# Editing a nanobody against a LIM zinc-binding protein

The target is a LIM zinc-binding domain-containing protein from an Acidobacteriota bacterium, possibly just one domain of it.

Target sequence: MSGLPSRARVAEALTRGRFVAQKEFPEYVYSPSGSLVMRCPACKEMSLGDAIDVFVHRHCGTCIRCGHELEPVTLATR

The site is largely helical. It includes the target's Arg7 to Thr15 stretch, Ile52, Val56 and His57, along with loop residues Phe19, Arg58 and His59. The binder is a 113-residue nanobody, numbered sequentially rather than by an antibody scheme.

Starting nanobody: QVQLVESGGGLVQPGRSLRLSCAASGYKLKDYATAWYRQAPGKQRELVASIFGDDYTNYADSVKGRFTISRDNGKNTVYLQMNSLKPEDTAVYYCNVAFSDYWGQGTQVTVSS

Predicted structure:
Amino acid sequence: MSGLPSRARVAEALTRGRFVAQKEFPEYVYSPSGSLVMRCPACKEMSLGDAIDVFVHRHCGTCIRCGHELEPVTLATR
Amino acid sequence: QVQLVESGGGLVQPGRSLRLSCAASGYKLKDYATAWYRQAPGKQRELVASIFGDDYTNYADSVKGRFTISRDNGKNTVYLQMNSLKPEDTAVYYCNVAFSDYWGQGTQVTVSS
Repeated sequence: MSGLPSRARVAEALTRGRFVAQKEFPEYVYSPSGSLVMRCPACKEMSLGDAIDVFVHRHCGTCIRCGHELEPVTLATR
Repeated sequence: QVQLVESGGGLVQPGRSLRLSCAASGYKLKDYATAWYRQAPGKQRELVASIFGDDYTNYADSVKGRFTISRDNGKNTVYLQMNSLKPEDTAVYYCNVAFSDYWGQGTQVTVSS
């Protein structure tokens, strides 16, 4: 249950060329600096990720504590 | 040192085919999304096709059924097979690491009736 936006939705954002992640994918939680808030699904540790890396390239990263793949936090799941 | 080099453009008659290549270095294509854009004189750059690291593909409506994007991970190259070419496909074609500053130099495709 990664919670990533669909590939079709990302592909649609590509038609606009430039995007601000908060405008294209407003249902996610961002830090004040604009980084994407990530969470380990196992141990619940929070961290920050780059929205392009996560949403476009699917590079979510792994939890440094337990090694599980991180997932983005949504407003619905915070 | 990410580099993208497009090739395969040229002058062709309508109805013919061309295959464009985007040779990538400095990163692995299987780990990133790649997009083809095109820009005709006096027009805005438009998305043509994209391929994600897991091989999910997407196409602009104007090229669906005629163009196919594909990838060869061993050669680290993305291809755009363009069939049934029309004069409206005339443009400079660019490949791009999606939402990045990394672009190729472009390759000219001219379809002359």

Every structure and outcome here comes from computation, and no affinity has been measured. Each step is compared with the baseline, the best design up to that point.

## 1. Ala33Thr

In CDR1, the binder's Ala33 makes a backbone hydrogen bond to target His57. Threonine is expected to reduce affinity sharply. The variant cannot be placed reliably, so its contacts offer no explanation.

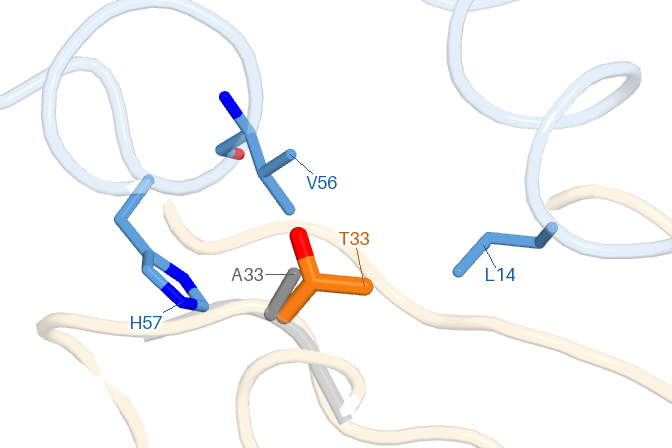
Ala33Thr overlaid on the earlier pose near target Leu14, Val56 and His57, with the old side chain gray, the new one orange and target residues blue. These views use one predicted model apiece and draw its polar contacts as dashes; the text goes by what most predictions agree on, which may be fewer bonds.

## 2. Asn58Tyr

Asn58 in CDR2 rests against target Ala11. With tyrosine, predicted affinity falls steeply. No dependable binding mode emerges, and the cause stays open.

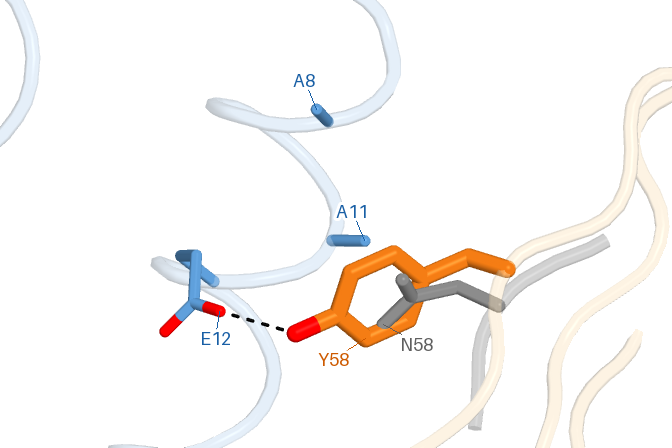
Asn58Tyr beside target Ala8, Ala11 and Glu12.

## 3. Tyr32Lys

The CDR1 residue Tyr32 lies against target His57 and His59. Lysine brings a large predicted loss and leaves the pose uncertain. A flexible, charged chain is probably a poor substitute for a flat ring beside these histidines.

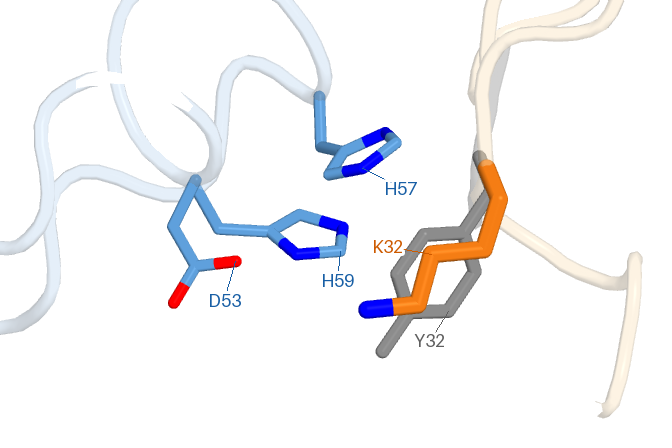
Tyr32Lys near target Asp53, His57 and His59.

## 4. Phe99Ala

Phe99 in CDR3 touches a hydrophobic patch formed by target Ala13, Leu14, Phe19, Ile52 and Val56. Trimming it to alanine improves predicted binding, and this variant becomes the baseline.

Ala99 keeps contact with Phe19 and Ile52, while the neighboring binder residue Ala98 now reaches Leu14. The ring may have been too bulky to let the loop settle closely.

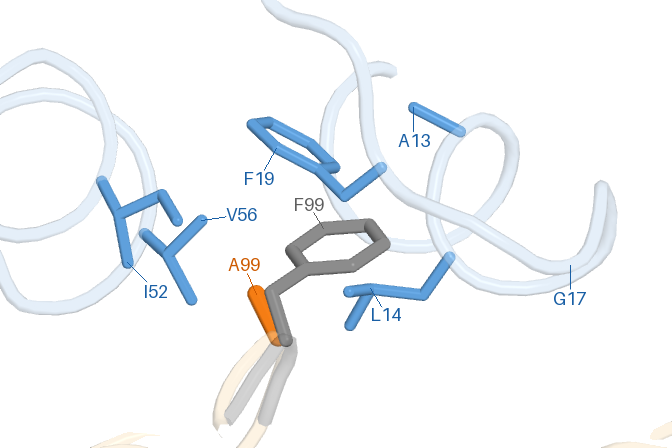
Phe99Ala among target Ala13, Leu14, Phe19, Ile52 and Val56.

## 5. Tyr32Lys/Tyr56Phe

Tyr32 meets the two target histidines, and Tyr56 in CDR2 leans on target Arg7 and Ala8. The pair of edits is computed to be strongly unfavorable, with no trustworthy pose. Lys32 was already costly alone, so this says little about the Tyr56 hydroxyl.

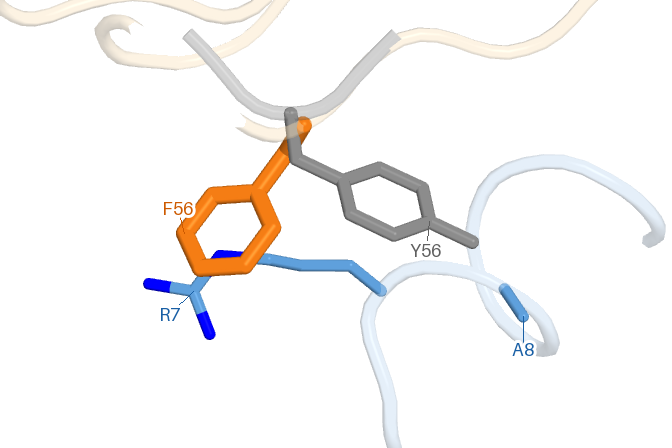
Tyr56Phe overlaid on the earlier pose by target Arg7 and Ala8.

## 6. Leu29Val

Leu29 in CDR1 has no lasting contact with the target. Predicted affinity decreases when it is shortened to valine. Val29 makes no stable contact either, so any effect is presumably indirect.

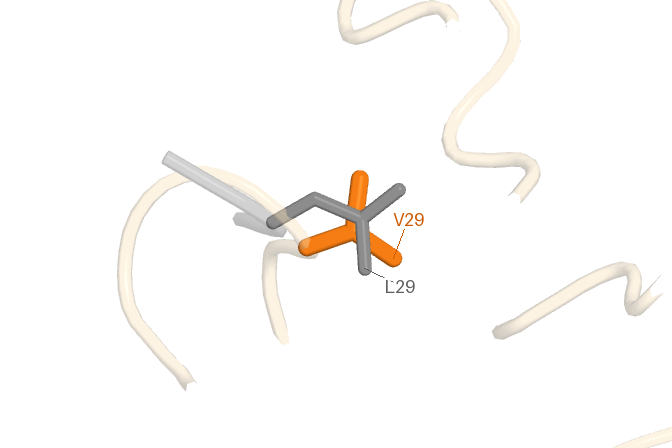
Leu29Val, with no target residue near enough to show.

## 7. Ala33Thr/Asn58Tyr

The edits from steps 1 and 2 return together, now alongside Ala99. Ala33 bonds through its backbone to target His57, and Asn58 touches target Ala11. The combination is expected to enhance affinity and is carried forward.

Thr33 retains the His57 bond, nestles against target Val56 and hydrogen-bonds to its backbone. Tyr58 spreads over target Ala11, Glu12 and Thr15, with a hydrogen bond to Glu12. These additions apparently outweigh a lost bond between the binder's framework Tyr37 and the target's Leu14 backbone. Each edit alone was unfavorable in the starting design, so they may depend on each other, on Ala99, or on both.

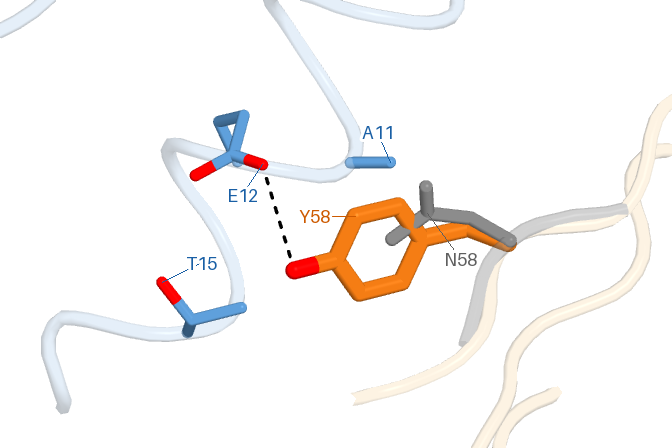
Asn58Tyr against target Ala11, Glu12 and Thr15.

## 8. Asp54Ser/Ala98Pro/Asp101Thr

Asp54 in CDR2 forms a salt bridge with target Arg7, and Asp101 in CDR3 forms one with target Arg18. Ala98 touches target Leu14 and makes a backbone hydrogen bond to His57. Predicted binding is greatly reduced, and the complex is no longer well defined.

The edits remove both negative charges, and proline lacks a backbone NH to donate. Any of these changes could be responsible.

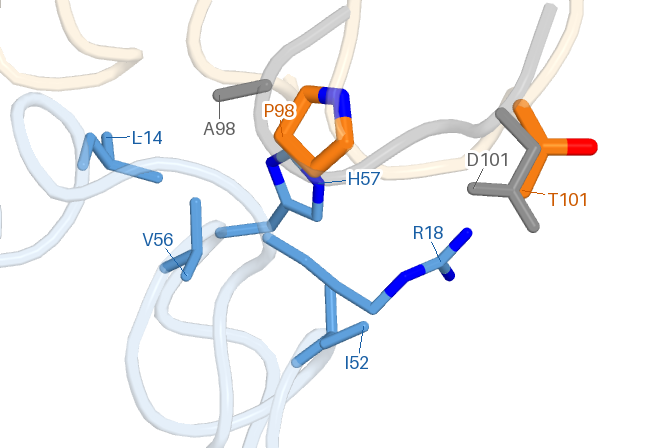
Ala98Pro and Asp101Thr overlaid on the earlier pose near target Leu14, Arg18, Val56 and His57.

## 9. Asp54Ser/Tyr56Ala/Ala98Thr

Asp54 and Tyr56 both engage target Arg7, while Ala98 sits by target Leu14 and His57. The result is a large predicted loss, without a reliable structure. Stripping the acid and the ring from around Arg7 is one plausible cause, and crowding by Thr98 is another.

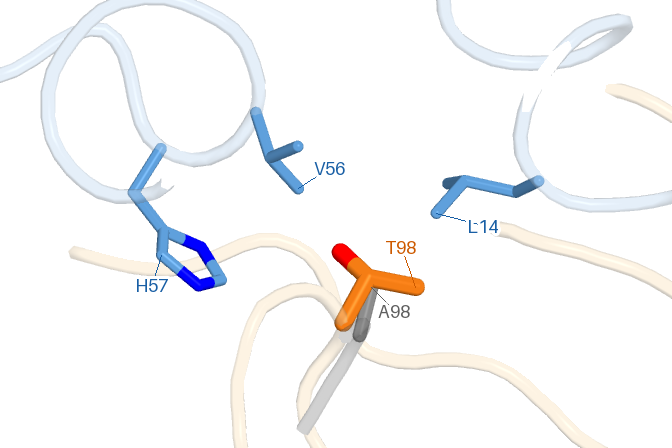
Ala98Thr overlaid on the earlier pose beside target Leu14, Val56 and His57.

## 10. Tyr32Arg

Arginine replaces the ring that rests on target His57 and His59. Predicted affinity decreases sharply.

Arg32 still touches both histidines and adds a salt bridge to target Asp53, and the binder's Tyr37 regains its bond to Leu14. However, Tyr58 no longer lies against target Glu12, and Ala98 loses its backbone bond to His57. Taken with the lysine result, this suggests that a new charge pair cannot make up for the ring's fit.

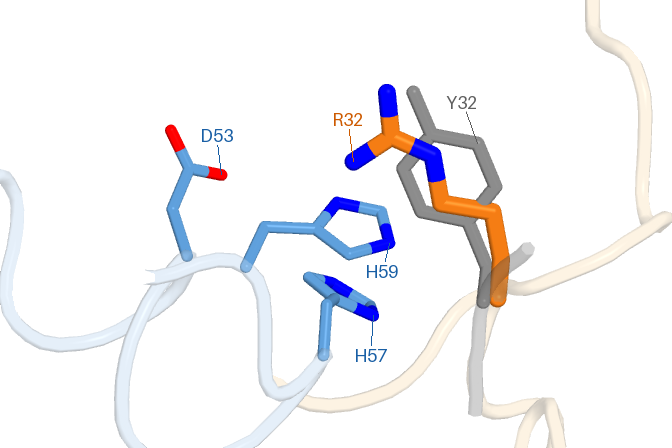
Tyr32Arg with target Asp53, His57 and His59.

## 11. Asp31Gln

Asp31 in CDR1 hydrogen-bonds to target His59 through its backbone. With glutamine, predicted binding is essentially unchanged, and the baseline stays. Gln31 makes the same bond, which likely explains why the side chain matters little.

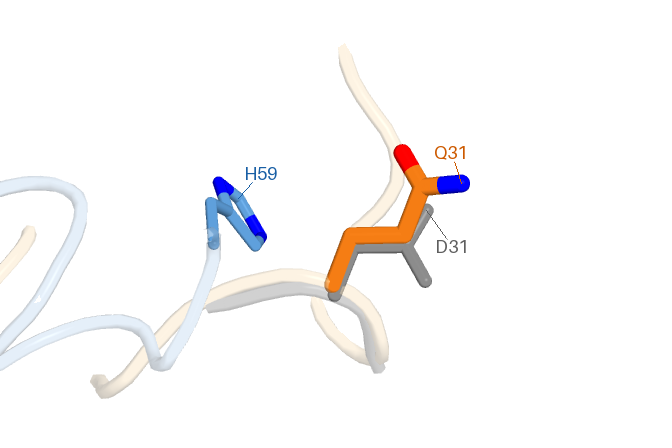
Asp31Gln next to target His59.

## 12. Asp31Ile/Ser50Gly/Phe52Arg

Asp31 bonds to target His59. In CDR2, Ser50 only grazes target Ala11, while Phe52 contacts target Arg7, Val10 and Arg58. This set is computed to be highly unfavorable and yields no credible pose. Placing a positive charge near two target arginines could be the problem, although that edit is not tested alone.

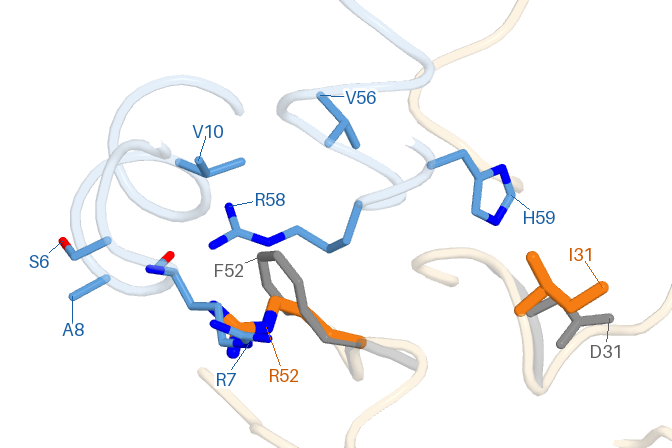
Phe52Arg and Asp31Ile overlaid on the earlier pose near target Arg7, Val10, Arg58 and His59.

## 13. Thr33Leu/Val97Tyr

Thr33 hydrogen-bonds to target Val56 and His57, and Val97 in CDR3 just brushes His57. Enlarging both is expected to reduce affinity severely, and the binder's placement becomes uncertain. Leucine has no hydroxyl to offer, and either larger side chain might crowd the site.

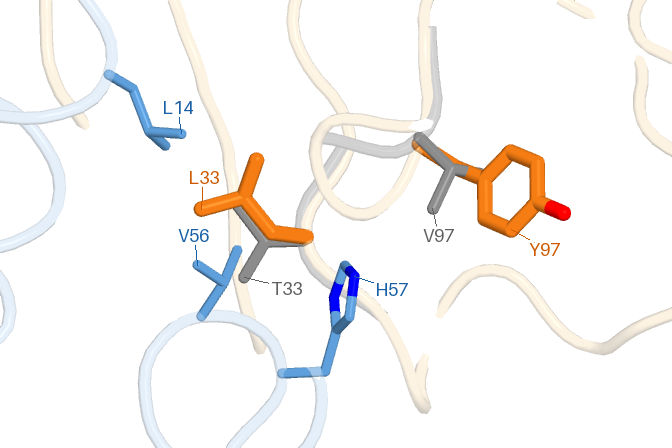
Thr33Leu and Val97Tyr overlaid on the earlier pose by target Leu14, Val56 and His57.

## 14. Tyr32Glu/Thr33Asp/Tyr58Phe

Tyr32 and Thr33 cover target Val56, His57 and His59 between them, while Tyr58 hydrogen-bonds to target Glu12. A large predicted loss follows, with no settled binding mode. Two acids now face a patch close to target Asp53, and phenylalanine lacks tyrosine's hydroxyl. These possible costs cannot be separated.

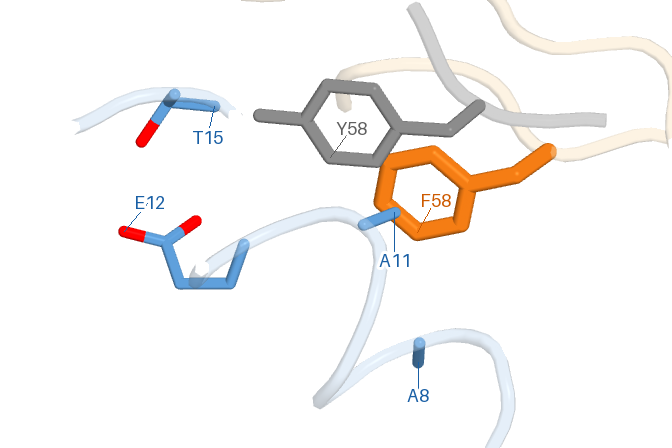
Tyr58Phe beside target Ala8, Ala11, Glu12 and Thr15.

## 15. Leu29Val/Asp31Gln/Asp55Gly

Neither Leu29 nor the CDR2 residue Asp55 holds a stable contact with the target, and Asp31 makes its backbone bond to target His59. Predicted affinity increases, and all three edits enter the baseline.

The edited positions add no contacts themselves. Elsewhere, Tyr37 recovers its bond to the target's Leu14 backbone, and Ala99 reaches target Val56. Val29 alone was unfavorable in an earlier baseline and Gln31 alone was neutral. Gly55 may therefore help by relaxing the CDR2 turn, but no variant isolates it.

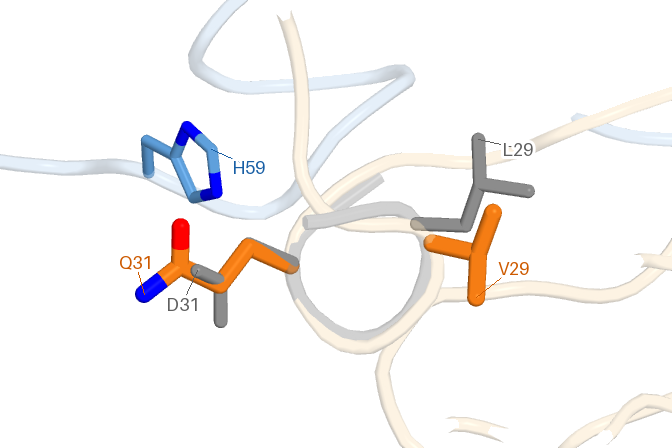
Asp31Gln and Leu29Val, with target His59.

## 16. Thr33Phe

Thr33 sits against target Val56 and bonds to both its backbone and His57. Phenylalanine is computed to be very unfavorable.

Phe33 touches target Leu14 and Val56 and keeps the His57 bond, but the bond to Val56 is gone. Tyr37 also loses its Leu14 bond, Asp54 fits less closely against Arg7, and Tyr56 leaves Ala8. The ring seems to wedge the surfaces apart.

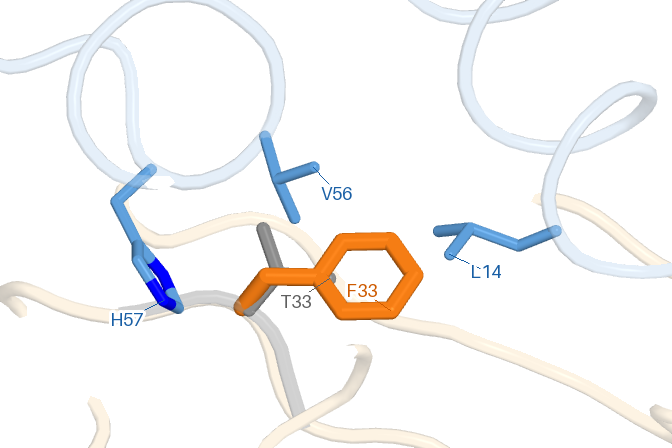
Thr33Phe near target Leu14, Val56 and His57.

## What this target wants from a binder

The best design is the baseline from step 15, carrying Leu29Val/Asp31Gln/Ala33Thr/Asp55Gly/Asn58Tyr/Phe99Ala. Its interface is modelled with confidence, and its predicted binding is far better than that of the start.

Final nanobody: QVQLVESGGGLVQPGRSLRLSCAASGYKVKQYTTAWYRQAPGKQRELVASIFGDGYTYYADSVKGRFTISRDNGKNTVYLQMNSLKPEDTAVYYCNVAASDYWGQGTQVTVSS

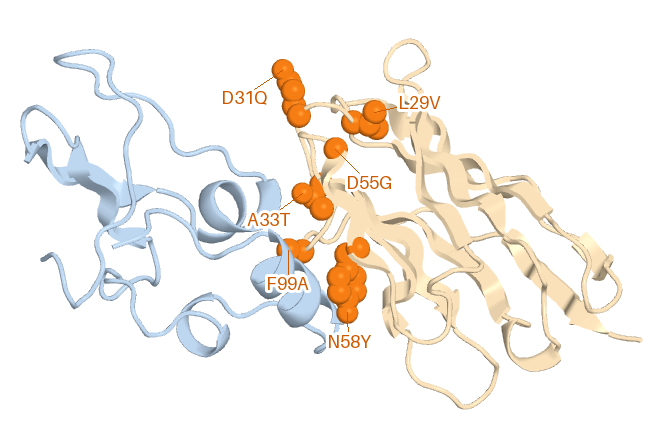
The final complex, with the target pale blue, the binder pale orange and side chains that differ from the start as orange spheres.

Along the target's Val56 to His59 stretch, the predictions favor backbone hydrogen bonds from binder positions 31, 33 and 98. Position 31 accepts aspartate or glutamine, while position 32 prefers tyrosine to lysine or arginine. Position 33 suits a small side chain, with threonine favored in the company of Tyr58 and Ala99.

On the helix from target Arg7 to Thr15, the favored design keeps Asp54 paired with Arg7, flanked by aromatic Phe52 and Tyr56, although none of these is edited alone. Tyr58 reaches Glu12, and framework Tyr37 and Leu47 meet Leu14 and Thr15. At the hydrophobic patch around target Phe19 and Ile52, binder position 99 does better with alanine than phenylalanine.

The predictions argue against a positive charge at 32, bulk at 33 or 99, and combinations that strip away Arg7's partners. They also favor retesting edits in new backgrounds, since a predicted loss alone can be part of a predicted gain in combination.